Sequence edits to a minibinder against 7,8-dihydroneopterin aldolase

The target is 7,8-dihydroneopterin aldolase from Rhodocyclales.

Target sequence: MDDCLIGLEGLRLQASIGIYAHELAAPQPLDIDLRLAIDGTLAGRSDDIRHTVDYDQVVSALEELLASRHFNLLEHLSQAMLDVLGQRFPIKRAEITLAKPLAVPKARRVSVTRSAEWKREAVKVVAG

Starting binder sequence: GAWKELAVEVDGSRFTFEYNPETRGINIVAADDEDADVDAAVDDAANSITITVRRAGRPTETYQLTVNGDIARIKLIRAD

Every structure and binding outcome described here is computed, and none comes from measurement.

1. The binder edit Glu18Asn improves predicted binding, and this variant becomes the running best. The starting design has no reliable placement on the target, whereas Asn18, on the binder's second strand, hydrogen-bonds to target Asp39 and Arg120 and rests against Pro90. Removing a negative charge near the target's aspartate plausibly explains the gain.

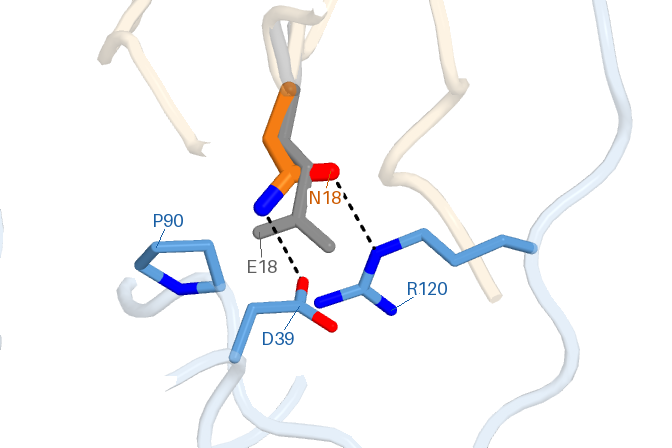
Glu18Asn with target Asp39, Pro90 and Arg120, showing the old side chain in gray, the new one in orange and target residues in blue. In every panel, a dashed line is a polar contact in that particular model; the description keeps to bonds found in a majority of the models.

2. With Trp3Gln and Ala72Phe, the design is predicted to bind far worse. In the running best, the binder's loop residue Trp3 lies against target Arg88, Phe89, Pro90 and Arg120 and hydrogen-bonds to nearby backbone, while binder Ala72 pairs its backbone with target Lys124 and Val126. The variant cannot be placed reliably, perhaps because it loses the broad indole ring or crowds the strand pairing.

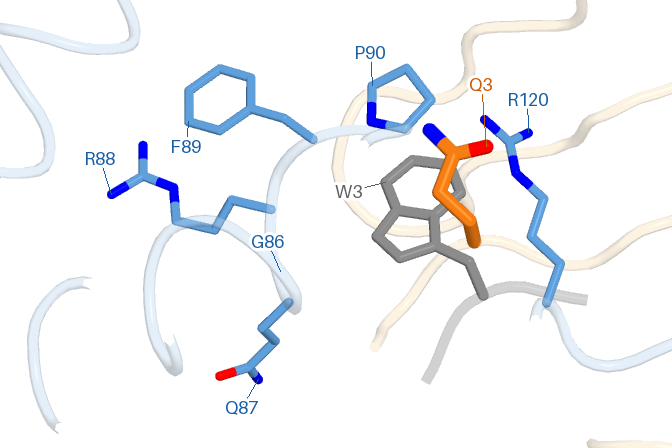
Trp3Gln with target Gly86 through Pro90 and Arg120.

3. Asp70Lys leaves predicted binding essentially unchanged and is not kept. This binder loop position retains its backbone hydrogen bond to target Lys124 and gains a salt bridge to target Glu121, apparently with little net benefit.

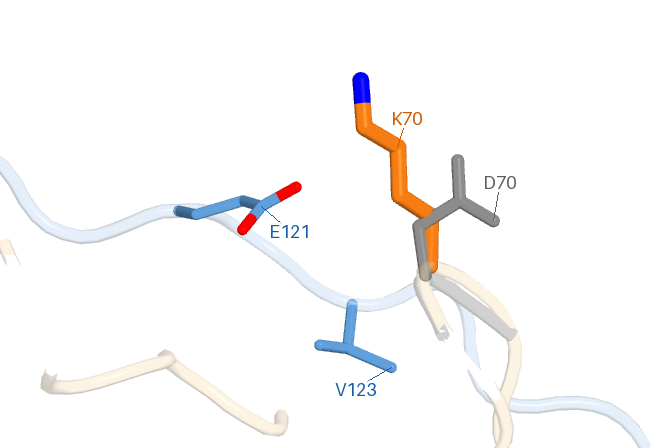
Asp70Lys beside target Glu121 and Val123.

4. The combination of Ala2Tyr, Ile28Gln, Ala30Gly and Ile74Leu is predicted to be harmless, and the running best stands. Tyr2 gains packing against target Gly86, Gln87 and Trp118, while position 28 loses target His51 and position 74 loses target Val125. Position 30 still only grazes target Leu42. Gains and losses may cancel.

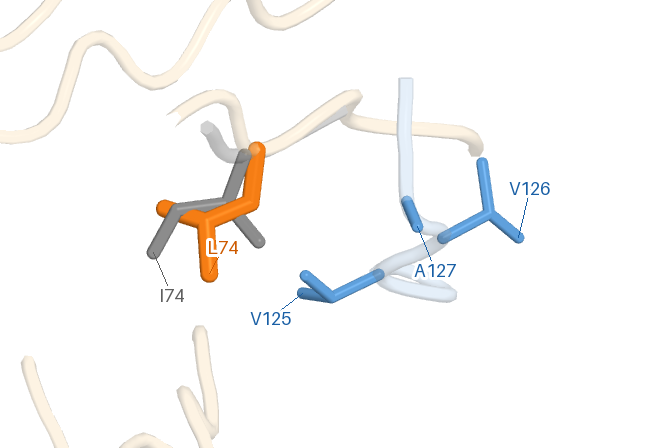
Ile74Leu with target Val125, Val126 and Ala127.

5. For Asn20Thr with Gly69Ile, the predicted effect is strongly negative, leaving no dependable binding mode. Binder Asn20 had hydrogen-bonded to the backbone of target Gln87, which the shorter threonine may not reach. Alternatively, isoleucine may strain the binder loop where Gly69 skirted target Val123.

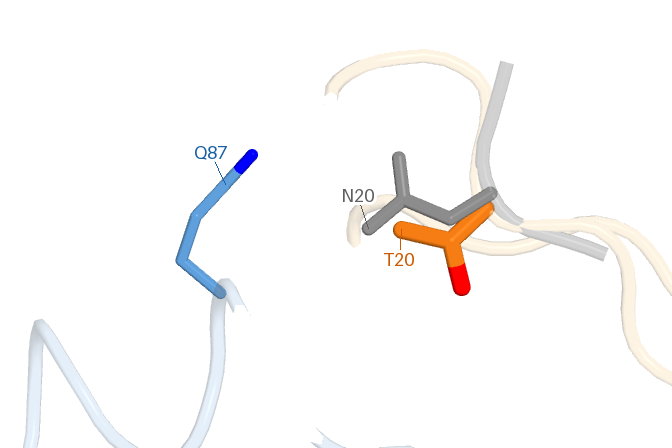
Asn20Thr, superimposed on the earlier design's pose, with target Gln87.

6. Asp37Glu has a roughly neutral predicted effect and is not adopted. On the binder's fourth strand, a salt bridge to target Arg50 gives way to a marginal contact, suggesting that this particular bridge is dispensable.

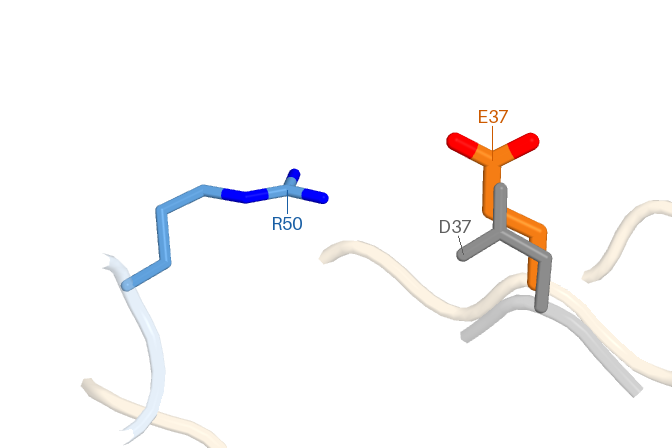
Asp37Glu with target Arg50.

7. On its own, Ile28Gln is predicted to be very harmful. Ile28, on the binder's third strand, had packed against target Leu42 and His51, and the variant has no convincing placement. Lost hydrophobic contact may contribute, but variant 4 tolerates the same edit, so its cost seems to depend on the rest of the binder.

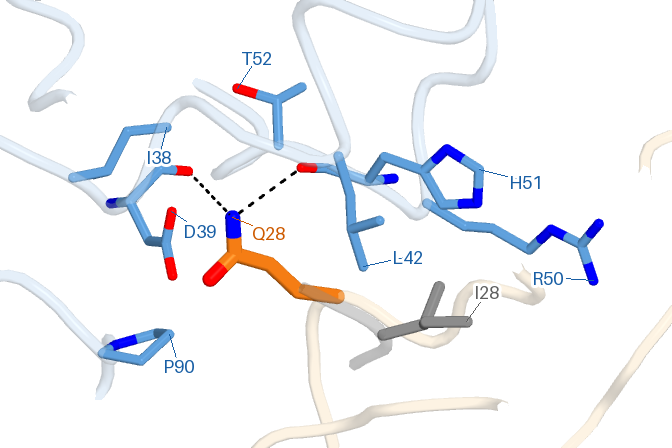
Ile28Gln among target residues including Asp39, Leu42 and His51.

8. Lys4Glu sharply reduces predicted binding. Lys4, on the binder's first strand, had formed a salt bridge with target Glu121 and lain against Val123. Reversing the charge probably turns attraction into repulsion, and no reliable complex emerges.

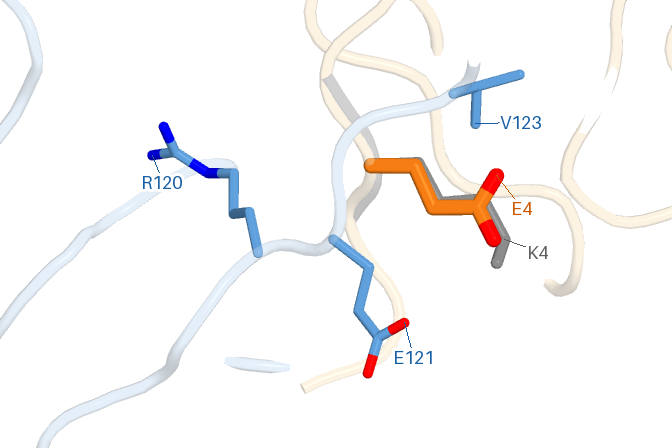
Lys4Glu with target Arg120, Glu121 and Val123.

9. The variant carrying Asn18Gln and Asp39Glu is predicted to bind worse, and its position on the target is uncertain. Binder Asn18 had hydrogen-bonded to target Asp39 and Arg120, while the binder's own Asp39 formed a salt bridge with target Arg50. Each edit adds a methylene group, which could misalign either interaction.

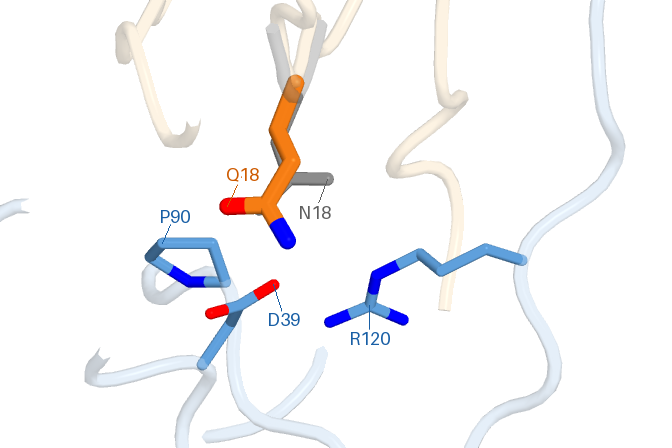
Asn18Gln with target Asp39, Pro90 and Arg120.

10. After Glu5Leu and Glu22Ser, predicted binding is about the same, and neither edit is retained. Leu5 preserves the backbone hydrogen bonds to target Glu121 and Val123 and adds contact with Arg120, while position 22 loses its hydrogen bond to target Gln87. Pairing through the backbone may explain why position 5 accepts such a different side chain.

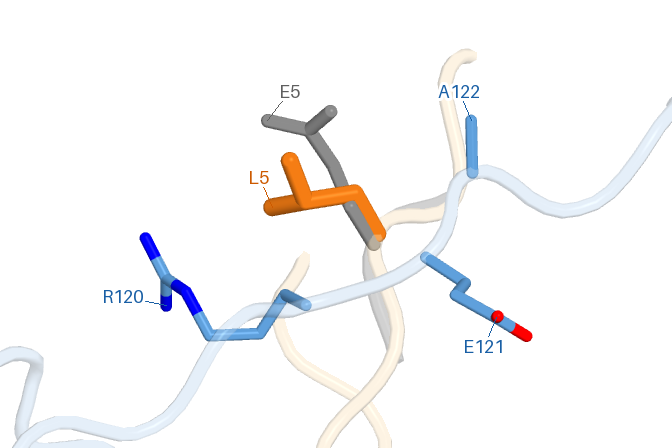
Glu5Leu with target Arg120, Glu121 and Ala122.

11. Ile74Thr has a negative predicted effect. This residue on the binder's seventh strand keeps its backbone bonds to target Val126 and Gly128 but no longer packs against Val125. Leucine also loses that contact in the neutral variant 4, so threonine's smaller, more polar side chain may matter more than the contact itself.

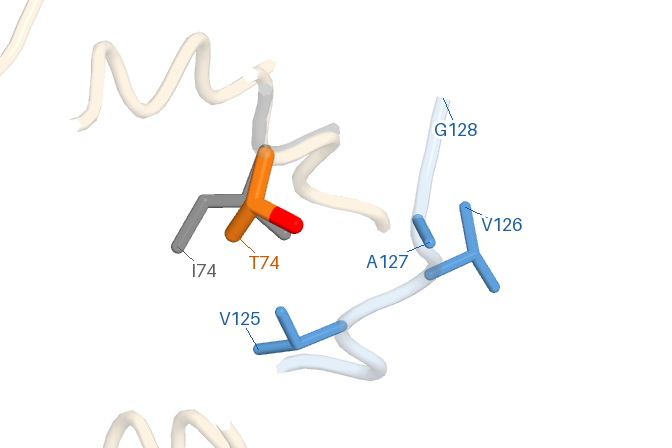
Ile74Thr with target Val125 through Gly128.

12. Asn27Tyr is predicted to be helpful and joins Asn18 in the running best. Both the old and new side chains meet target Pro90, but an aromatic ring may suit proline's nonpolar surface better. Elsewhere, binder Trp3 gains a backbone hydrogen bond with target Glu121, and binder Asn18 gains packing against target Arg120.

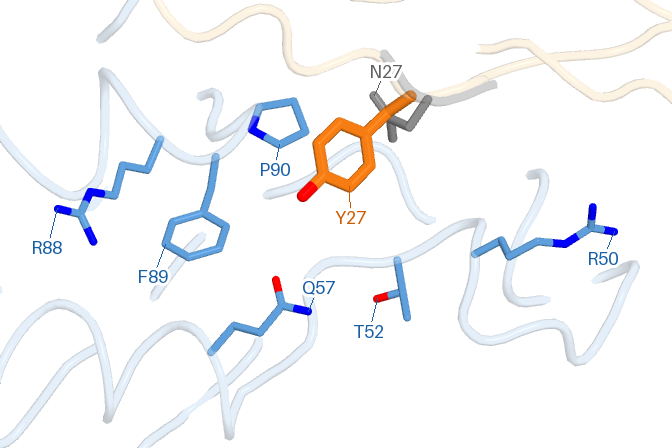
Asn27Tyr among target residues including Arg88, Phe89 and Pro90.

13. Together, Ala2Tyr and Asp70Lys improve predicted binding, and both are carried forward. Where alanine made no consistent contact, Tyr2 lies against target Gly86, Gln87 and Trp118. Lys70 simply maintains the backbone bond to target Lys124. The added aromatic surface is a plausible cause, although the tyrosine is not tested alone and both edits have appeared in neutral variants.

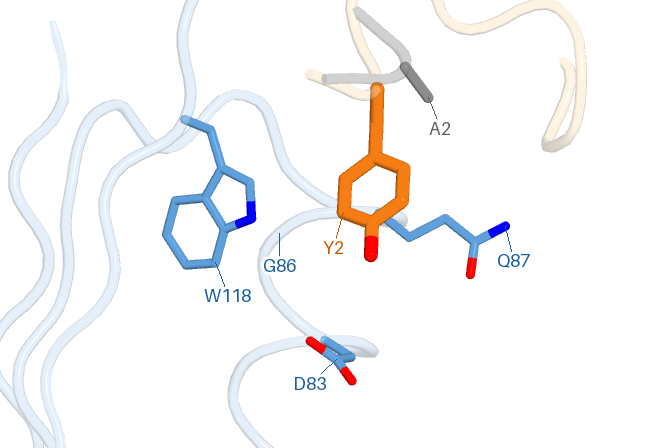
Ala2Tyr with target Asp83, Gly86, Gln87 and Trp118.

14. With Asn18Leu, Ile28Gln, Glu34Leu and Asn47Asp, the predicted effect is positive, and all four enter the running best. Leu18 gives up a hydrogen bond but still packs against target Pro90 and Arg120. Gln28 keeps contact with target Leu42 and His51 and now hydrogen-bonds to the histidine. Leu34 settles against target Arg45, which glutamate only brushed, while position 47 still has no stable partner on the target. Binder Val29 also gains contact with target Asp39. The benefit cannot be assigned to any single edit.

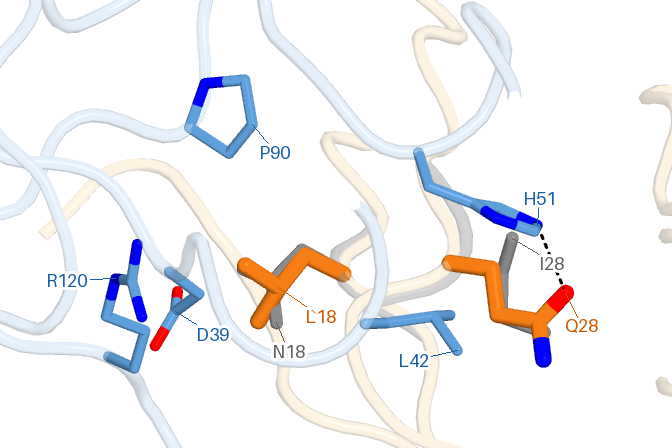
Asn18Leu and Ile28Gln with target Asp39, Leu42, His51, Pro90 and Arg120.

15. Trp3Asn with Gln28Asp greatly reduces predicted binding and leaves no trustworthy pose. Asparagine cannot cover target Gln87 through Pro90 as tryptophan did, and aspartate brings a shorter, charged side chain to the site beside target Leu42 and His51. As in variant 2, losing Trp3 is a likely but unisolated cause.

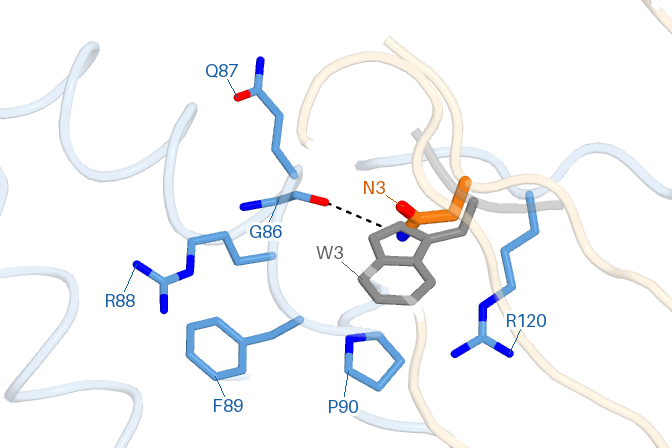
Trp3Asn with target Gly86 through Pro90 and Arg120.

16. The set Asn20His, Asp39Gln, Ile71Asp and Ile74Tyr is predicted to be very harmful. Binder position 20 loses its hydrogen bond to target Gln87, binder position 39 loses its salt bridge to target Arg50, and binder Tyr2 loses its packing. Asp71 remains peripheral. Tyr74 spreads across target Val125 to Ala127, and binder Thr23 and Ala72 gain contacts, but these additions apparently do not compensate.

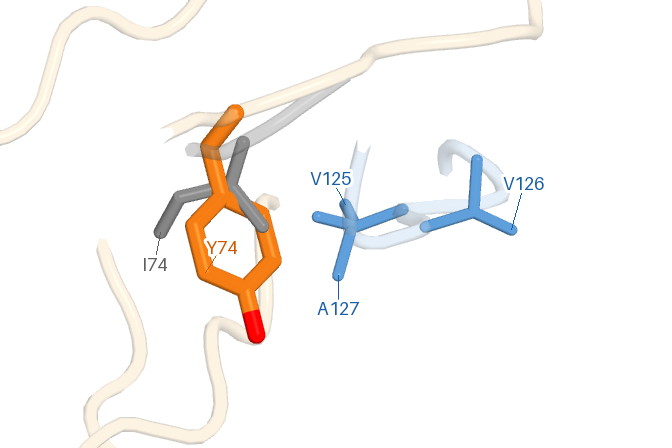
Ile74Tyr with target Val125, Val126 and Ala127.

17. Ile71Val leaves predicted binding about unchanged and is not kept. Either side chain only skims target Val123, Lys124 and Val126, so trimming it probably removes little.

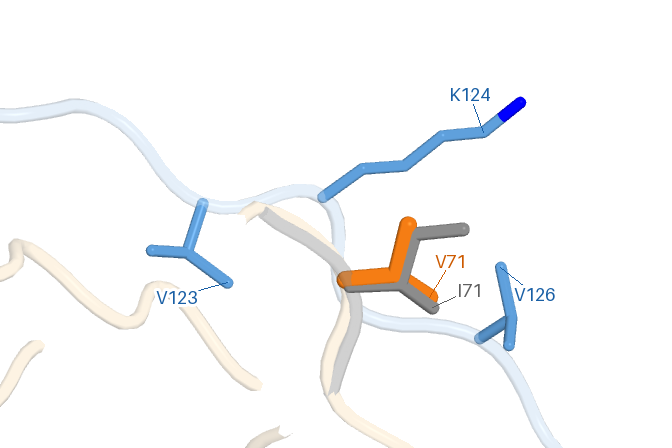
Ile71Val with target Val123, Lys124 and Val126.

The overall best is variant 14, which has a confidently modelled interface and is predicted to bind far better than the starting design. It carries Ala2Tyr, Glu18Leu, Asn27Tyr, Ile28Gln, Glu34Leu, Asn47Asp and Asp70Lys.

Final binder sequence: GYWKELAVEVDGSRFTFLYNPETRGIYQVAADDLDADVDAAVDDAADSITITVRRAGRPTETYQLTVNGKIARIKLIRAD

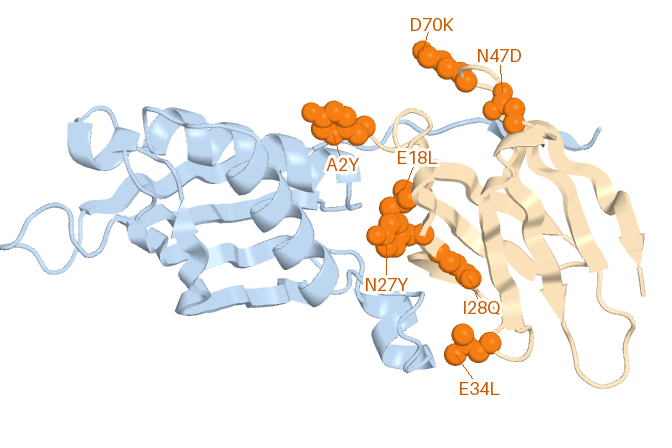
The final complex, with the target in pale blue, the binder in pale orange and side chains that differ from the start as orange spheres.

The predictions favor a binder that covers target Gly86 through Pro90 with aromatic side chains at binder positions 2, 3 and 27, supported by a hydrogen-bonding asparagine at 20 and an uncharged asparagine or leucine at 18. They also favor backbone pairing with target Glu121 through Gly128, made by binder positions 3, 5, 70, 72 and 74, with a positive side chain at 4 and an aliphatic one at 74. At a further patch, binder Leu34 meets target Arg45, binder Asp39 pairs with target Arg50, and binder position 28 covers target Leu42 and His51, using isoleucine or, in some backgrounds only, glutamine.

The predictions disfavor glutamate at binder positions 4 and 18 and threonine at 74. Replacing binder Trp3, Asn20 or Asp39 also looks risky, although that evidence comes entirely from combined edits.